# Interface chemistry of an antibody Fv designed against a DUF3617 protein

The target is a DUF3617 family protein from Erythrobacteraceae.

Target sequence: MLAALLTLIAAQFDPGAPLTGQFDGTCLYPETLRERAEGDNLVTCNRVTVDDKGIVFASRSWGVRMRFSGTFEGDRMTVTSIAGRNGEQVEARGTCQIYYANEEVSTIACTAIAHGRAHLANFVVSRL

Starting Fv: VH: EVTLKESGPALVKPTQTLTLTCTFSGFSLSDSVPLSGWIRQPPGKALEWLANILGPKFNLYNPSLKNRLTISKDTSKNQVVLTMTNMDPVDTATYYCARLQNPDSHVWGQGTMVTVSS VL: DIQMTQSPSSLSASVGDRVTITCLASEDPSYPLAWYQQKPGKAPKLLIYAASQLDSGVPSRFSGSGSGTDYTLTISSLQPEDFATYYCQQRRFFMITFGGGTKVEIK

Modelled complex:
């Protein structure tokens, strides 16, 4: 029992397995990218939730902005679907990556294409 | 396996417009829009990123060159195309195309040497 | 945008030496760096992504470390085939910047 519990705790912090949790921060983009973006090309956010099936980019005030769903292999998720603010899940193709600094999540980035439109998310964790 | 091959002129005169084509094999650009782009390297100098295509009509350029660059995708030919205007001898370089995935860049073409001289 | 300062610009070392190459970013890129190896006349080859993760097939003598603005590539025991130029690369906000390169010569 103790070994099994330690294994579960260690797996949550294992660099080869996806980190689960909730993070506060900001979705950030360079000006040149914002100038060219239309509609929901760039996901706006100040909170990200990661679990074993997806990554949710949200606003604390307005709720879910974009959910990227797929399959994790370590810190990388292959995206198979997305859902916007209305919750409608649509087929997509793309990739998300979780980045670490000093053994803590520092950035979570996703790209996906659905119905010929690009959706980009670049979340930087706030260290308050 | 995915491979990329650059094609275009080996010699360009100053002020002319350079058009380079990157042809993908083993991967269809109509199925997805991976981060794809162009990098150049003048002889004996460092790598310089030029442009990425992020999606249909959704492109990013090196700010120092943005007024000279256009990147586009031709899905019917499975190609990414770079156009660079007003070429100058300082633009002499090997030009690479690459598939640049989030979070990393994995596949490069072999490169094509472009010389700009009178 | 972020400037990447790579040092040294060149070095000479003997087979078996430990080699260290550094890359300093002008501001925190919020993404860990990638490291590339380029041999003369060849396209660059990815060695390390996410600052410390070895790409498939890369020998274990290569390692990467660092965070924030300071990043290091280390070759623990230099081999004759490691003669190359090495570049760091950052990709903050899908914009790409390469370091100036480090040429490693075998004595």
């Amino acid at each position: 029992m103790l070994a099994a519990l330690l294994t579960l705790i260690a797996a949550q912090f294992d660099p080869g397995a996806p980190l689960t949790g909730q993070f506060d921060g900001t979705c950030l983009y360079p000006e040149t990218l914002r100038e060219r973006a239309e509609g929901d090309n760039l996901v706006t956010c100040n909170r990200v939730t990661v679990d074993d099936k997806g990554i949710v980019f949200a606003s604390r005030s307005w709720g879910v902005r974009m959910r990227f769903s797929g399959t994790f292999e370590g810190d990388r998720m292959t995206v198979t679907s997305i859902a916007g603010r209305n919750g409608e899940q649509v087929e997509a193709r793309g990739t998300c990556q979780i980045y670490y600094a000093n053994e803590e999540v520092s950035t979570i980035a996703c790209t996906a294409i659905a119905h010929g439109r690009a959706h980009l998310a670049n979340f930087v964790v706030s260290r308050l | 396996e995915v491979t990329l091959k650059e094609s275009g002129p080996a010699l360009v005169k100053p002020t002319q417009t350079l058009t380079l084509t990157c042809t993908f094999s083993g991967f269809s650009l109509s199925d997805s829009v991976p981060l794809s782009g162009w990098i150049r390297q003048p002889p004996g100098k460092a790598l310089e990123w030029l442009a990425n295509i992020l999606g249909p009509k959704f492109n990013l350029y090196n700010p120092s060159l943005k007024n000279r660059l256009t990147i586009s995708k031709d899905t019917s030919k499975n190609q990414v195309v770079l156009t660079m205007t007003n070429m100058d001898p300082v633009d002499t370089a090997t030009y690479y195309c690459a598939r640049l995935q989030n979070p990393d860049s994995h596949v490069w073409g072999q490169g094509t040497m472009v010389t700009v001289s009178s | 945008d972020i400037q990447m300062t790579q040092s040294p610009s060149s070095l000479s070392a003997s087979v078996g030496d430990r080699v260290t190459i550094t890359c300093l970013a002008s501001e925190d890129p919020s993404y860990p760096l990638a490291w590339y190896q380029q041999k003369p006349g060849k396209a660059p080859k990815l060695l390390i992504y996410a600052a410390s993760q070895l790409d498939s097939g890369v020998p274990s003598r290569f390692s990467g470390s660092g965070s924030g603005t300071d990043y290091t590539l280390t070759i623990s025991s230099l081999q004759p085939e490691d003669f190359a130029t090495y570049y760091c690369q950052q990709r903050r906000f899908f914009m790409i910047t390469f370091g100036g390169g480090t040429k490693v010569e075998i004595k």

Every structure and binding outcome here comes from prediction, not measurement.

## CDR-H2 and CDR-L3

Trial 1 makes the replacement H:L60F in CDR-H2, where the leucine rests against L33 in a target helix. (H: and L: mark the binder's heavy and light chains, target residues have no prefix, and each chain is numbered sequentially.) The variant is a poorer predicted binder than the starting design, which remains the incumbent. It cannot be placed reliably on the target, so crowding by the larger ring is only a possibility.

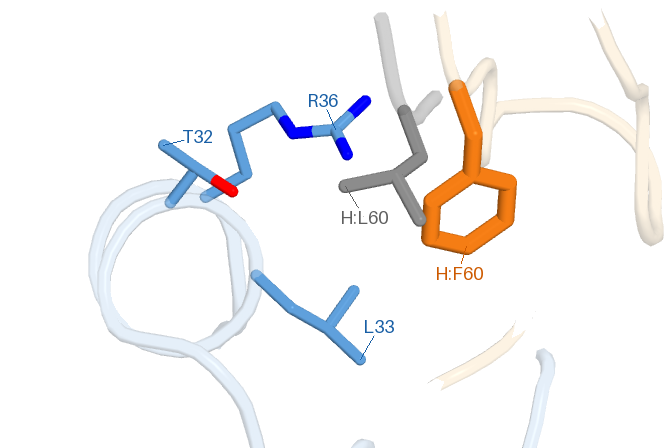
H:L60F beside T32, L33 and R36, with the old side chain gray, the new one orange and target residues blue. Each close-up shows one of several predicted models, with close polar atoms joined by dashes; the text counts only contacts that most of the models share.

Trial 2 combines H:N59K with L:F93P. H:N59 grazes R36, while L:F93 in CDR-L3 lies against L28, Y29, P30 and N122. The pair is predicted to diminish binding and is dropped. No dependable pose emerges. Proline may sacrifice aromatic packing and distort the loop, or lysine may be repelled by R36.

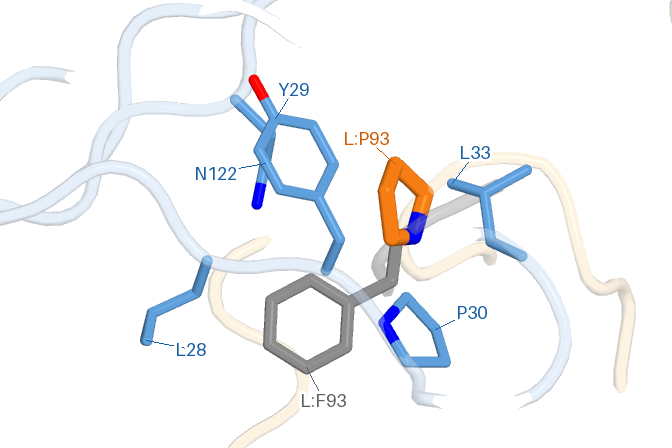
L:F93P with L28, Y29, P30, L33 and N122.

Trial 3 introduces H:F58I, H:D104P and L:F93S. H:F58 nestles among L33, R36, A37, N41, L42, A118 and L120, H:D104 in CDR-H3 forms a salt bridge with R76, and L:F93 covers L28 to P30 and N122. The set is predicted to destabilize the complex severely and is discarded. Its geometry is uncertain, but removing both rings and a charge plausibly weakens several patches at once.

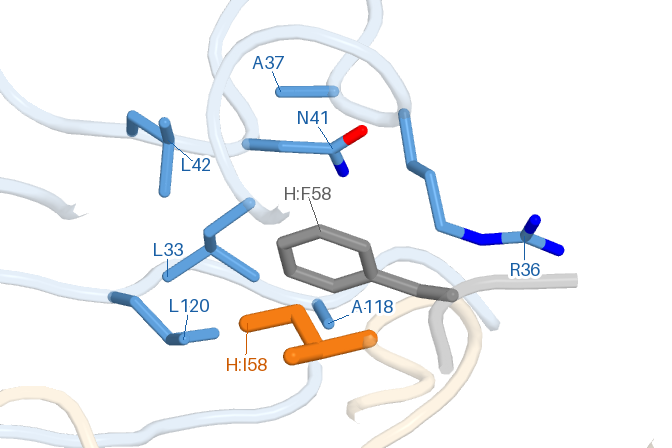
H:F58I laid onto the earlier design's pose, among L33, R36, L42 and L120.

## Contacts around I113, L28 and L33

Trial 4 pairs H:G55T with L:S30H. The CDR-H2 glycine has no consistent target contact, and the CDR-L1 serine makes a backbone hydrogen bond to T107. This design is a better predicted binder and becomes the incumbent. H:T55 reaches I113, while L:H30 lies against L28 and V124 without that bond. The pose shifts, bringing L:R92 to P30 and moving L:F93 from P30 toward L120 and A121. Added coverage of nonpolar surface probably helps, though neither replacement can be credited alone.

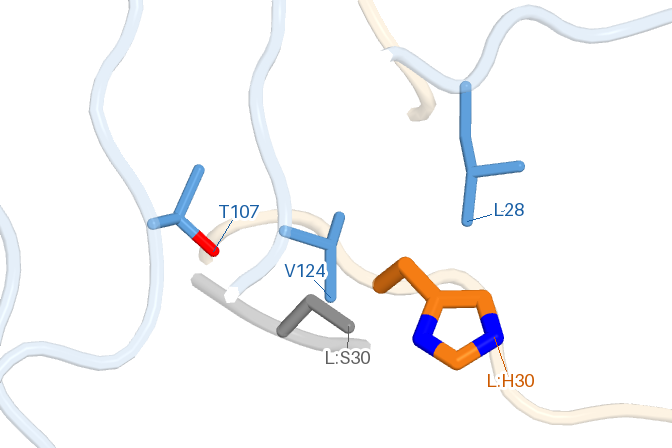
L:S30H near L28, T107 and V124.

Trial 5 tests L:H30Y, changing the histidine that touches L28 and V124. Predicted binding is essentially unchanged, so histidine stays. Tyrosine keeps both contacts and restores the backbone hydrogen bond to T107, suggesting that either ring covers this patch adequately.

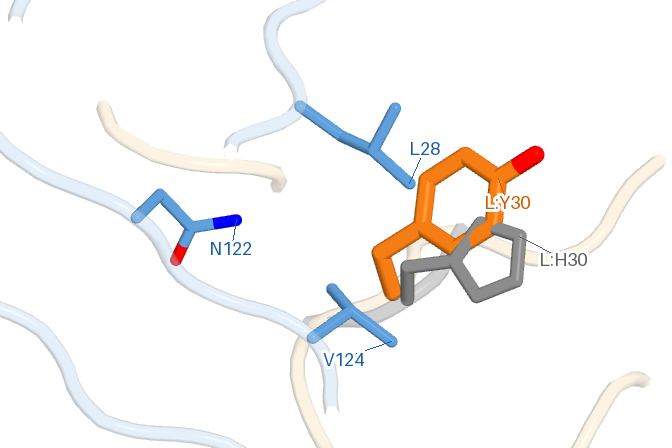
L:H30Y beside L28, N122 and V124.

Trial 6 makes H:K57Q and L:F93L. The lysine only skims R36, whereas the phenylalanine now contacts Y29, L33, L120, A121 and N122. The complex is predicted to be about as stable, and the incumbent stands. H:Q57 brushes R36 and G116, L:L93 retains Y29 and N122, and L:H30 trades its L28 contact for the T107 backbone bond. Leucine may supply enough hydrophobic bulk here.

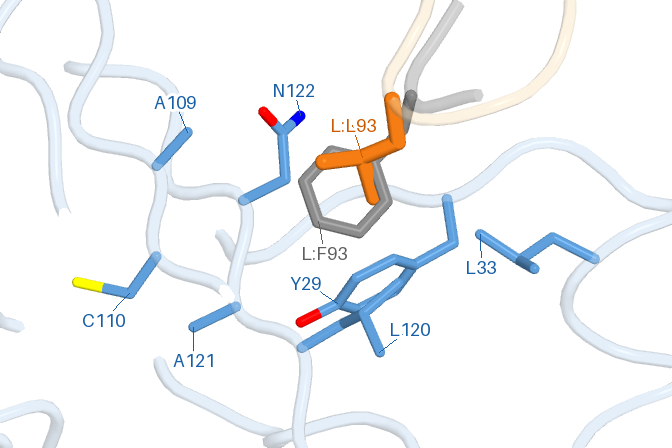
L:F93L with target residues including Y29, L33, L120 and N122.

In trial 7, H:L60I replaces a leucine now touching both L33 and R36. The variant is a comparable predicted binder and is not kept. Isoleucine holds only L33, and L:H30 again exchanges L28 for T107. Taken with trial 1, this suggests that the helix accommodates a medium aliphatic side chain here more readily than a ring.

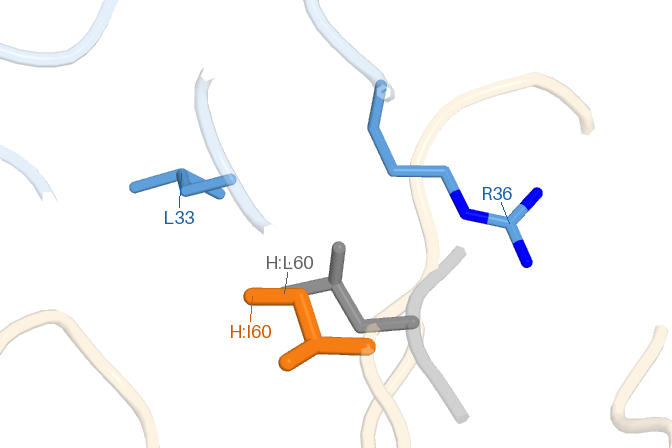
H:L60I next to L33 and R36.

## CDR-H1, CDR-H3 and CDR-L1

Trial 8 brings together H:V33S, H:P103W and H:D104E. The CDR-H1 valine contacts G94 and I113, the proline leans on Y99, and the aspartate now only grazes R76 and Q97. Predicted binding hardly moves, leaving the incumbent in place. H:S33 keeps I113, H:W103 merely brushes T111 and L120, and H:E104 hydrogen-bonds to Y99. Elsewhere, gains include H:Q101 against R76 and a hydrogen bond from L:R91 to Y99, but L:F94 loses T111. These changes may cancel, with tryptophan burying little of its surface.

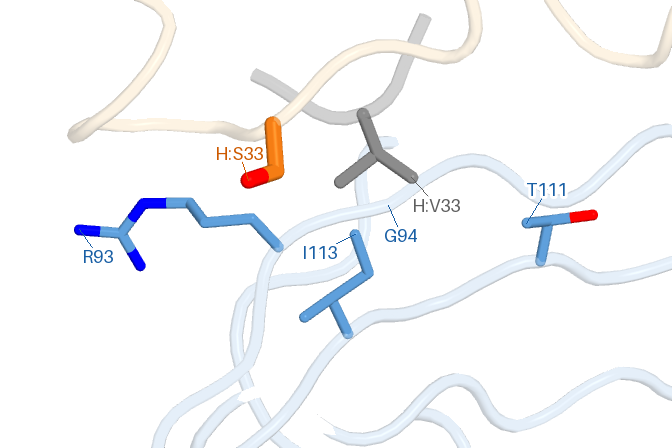
H:V33S near R93, G94, T111 and I113.

Trial 9 combines H:N102S, L:H30F and L:Y31N. Beforehand, H:N102 lightly touches Y99, L:H30 meets L28 and V124, and L:Y31 rests on N122. The combination is neutral for predicted binding and is set aside. H:S102 hydrogen-bonds to R76, L:N31 bonds to the Y100 backbone, and H:T55 gains A118. L:F30 keeps V124 and makes the T107 backbone bond. The new hydrogen bonds may only repay the cost of displacing water.

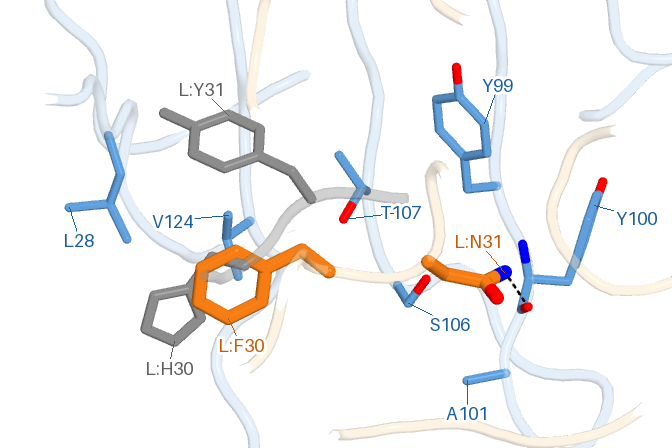
L:H30F and L:Y31N with target residues including L28, Y100, T107 and V124.

Trial 10 applies H:V33Q to the valine against G94 and I113. No appreciable change in stability is predicted, and valine is retained. Glutamine still touches I113 and H:P103 gains R76, while L:H30, L:F93 and L:F94 lose L28, A121 and T111, respectively. Since serine also keeps I113, this position seems permissive about size and polarity.

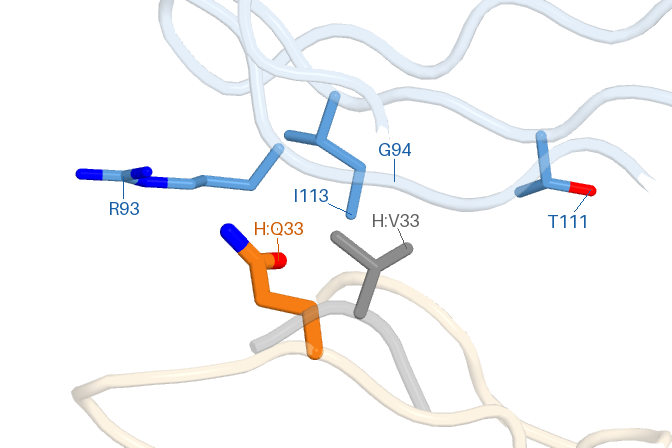
H:V33Q beside R93, G94, T111 and I113.

Trial 11 makes H:L54Y, L:H30V and L:Y31H. The CDR-H2 leucine sits on the strand residues T111 and A118, L:H30 on L28 and V124, and L:Y31 on N122. The result is a far poorer predicted binder and is rejected. Without a trustworthy pose, contacts cannot explain the drop. Tyrosine might crowd the strands, or the smaller CDR-L1 side chains might leave gaps.

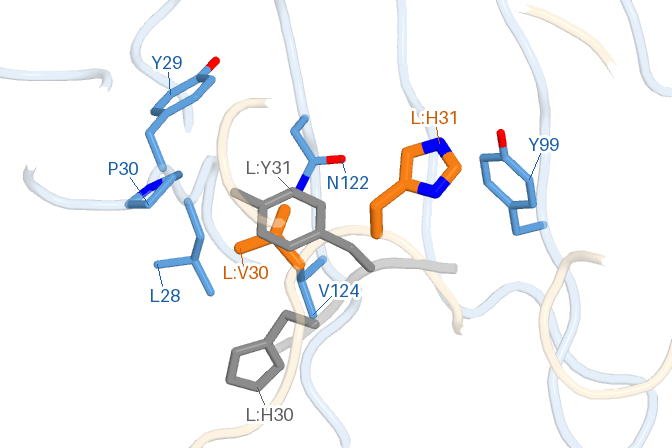
L:Y31H and L:H30V laid onto the earlier design's pose, near L28, Y99, N122 and V124.

## The light-chain loops and CDR-H3

Trial 12 introduces L:M95L in CDR-L3, where methionine touches the helix residue T32. The replacement is predicted to stabilize the complex and joins the incumbent. Leucine keeps T32 and adds P30, while L:H30 swaps L28 for the T107 backbone bond. That swap also occurs in neutral trials, so the likelier cause is a branched, less flexible side chain fitting against the proline ring.

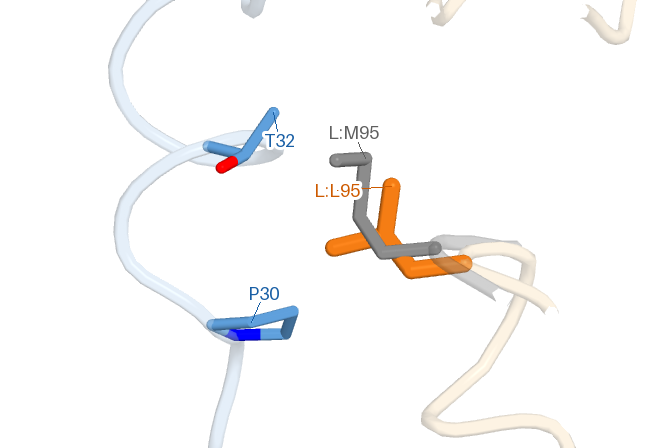
L:M95L beside P30 and T32.

Trial 13 tests L:Q53K at a CDR-L2 position with no persistent target contact. Predicted binding stays level, and glutamine remains. Lysine forms a salt bridge with D75, but a charge pair at the rim may earn little in competition with water.

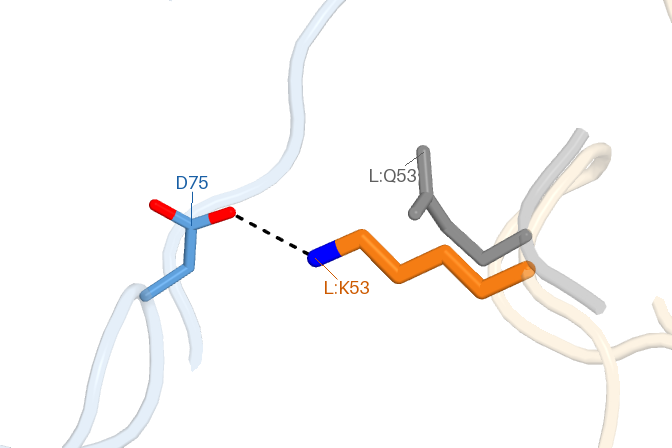
L:Q53K and the target's D75.

Trial 14 joins H:N102G, H:P103F and L:Y31N. In the incumbent, H:N102 skims T95, A109 and T111, H:P103 contacts R76 and Q97, and L:Y31 meets Y99, A109 and N122. The set is predicted to boost binding greatly, and all three are carried forward. H:F103 spreads across T95 to Q97 and A109 to T111, H:G102 grazes R76 and T95, and L:N31 lies against Y100 and hydrogen-bonds to its backbone.

As the pose shifts, H:T55 gains R117, L:F93 gains L28 and L:H30 adds a backbone bond to S106, while H:K57 and H:L60 release R36 and L:R92 leaves P30. Because L:Y31N also appears in neutral trial 9, burial of the new ring, perhaps eased by glycine's flexibility, is an attractive explanation, although no variant isolates it.

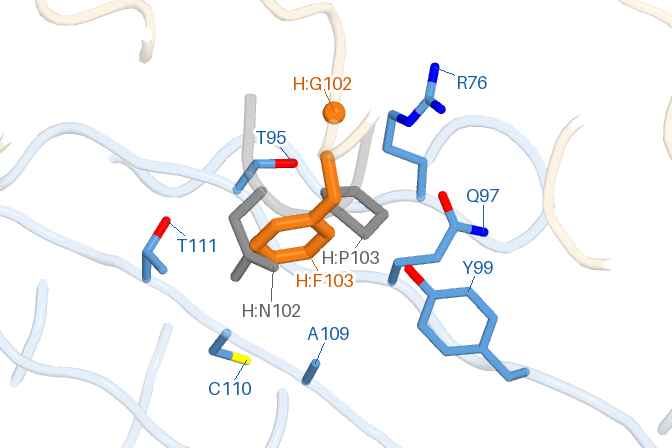
H:P103F and H:N102G with target residues including R76, T95, Q97, A109 and T111.

Trial 15 pairs L:F93Y with L:F94I. L:F93 covers the loop from L28 to P30, and L:F94 spans the strands at A109 to T111 and L120 to N122. Together they are predicted to diminish binding sharply, so the incumbent holds. L:Y93 moves into much of its neighbor's former site, hydrogen-bonding to the C110 and A121 backbones, while L:I94 touches only L33. Earlier contacts with R36 and P30 return, but H:L54 loses L120, H:T55 loses R117 and H:F103 loses C96. The rearranged loop apparently cannot make up for the original packing of both rings.

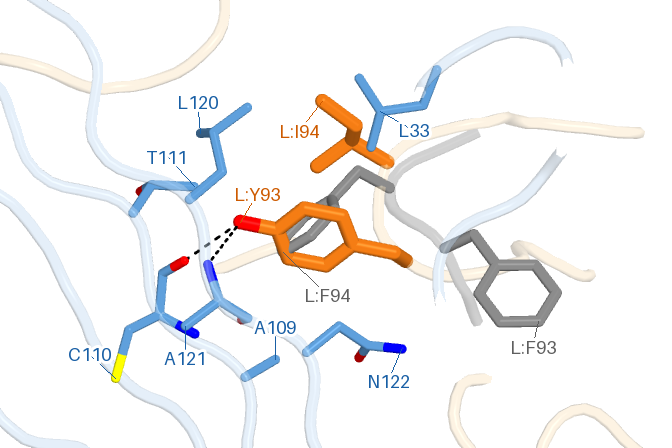
L:F93Y and L:F94I among L33, A109 to T111 and L120 to N122.

## The whole interface

The best design comes from trial 14 and carries H:G55T, H:N102G, H:P103F, L:S30H, L:Y31N and L:M95L. It is a far better predicted binder than the start, with a confidently modelled interface.

Final Fv: VH: EVTLKESGPALVKPTQTLTLTCTFSGFSLSDSVPLSGWIRQPPGKALEWLANILTPKFNLYNPSLKNRLTISKDTSKNQVVLTMTNMDPVDTATYYCARLQGFDSHVWGQGTMVTVSS VL: DIQMTQSPSSLSASVGDRVTITCLASEDPHNPLAWYQQKPGKAPKLLIYAASQLDSGVPSRFSGSGSGTDYTLTISSLQPEDFATYYCQQRRFFLITFGGGTKVEIK

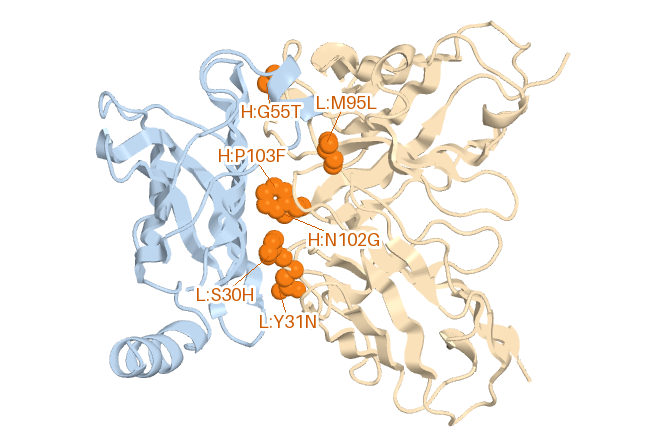
The final complex, with the target pale blue, the binder pale orange and side chains that differ from the start as orange spheres.

The predictions favor hydrophobic coverage of the target's strands and the adjoining helix and loop. Phenylalanines make the broadest contacts: H:F103 and L:F94 on the strands around A109 to T111, and H:F58 between the L33 helix and L120. Around them, the favored design has H:L54 on A118 and L120, H:T55 on I113, L:L95 on P30 and a flexible H:G102. A large hydrophobe suits L:93, and a ring suits L:30 beside V124. Polar contacts complete the modelled interface, including L:N31 with the Y100 backbone, L:R91 with Y99, H:D104 with R76 and framework H:K66 with E35.

Varying H:33 or adding a salt bridge at L:53 offers little predicted benefit. The predictions disfavor phenylalanine at H:60. They also disfavor combinations that remove the ring at H:58 or L:94, put proline or serine at L:93, or enlarge H:54 while shrinking L:30 and L:31, although the individual replacements in those sets cannot be blamed separately.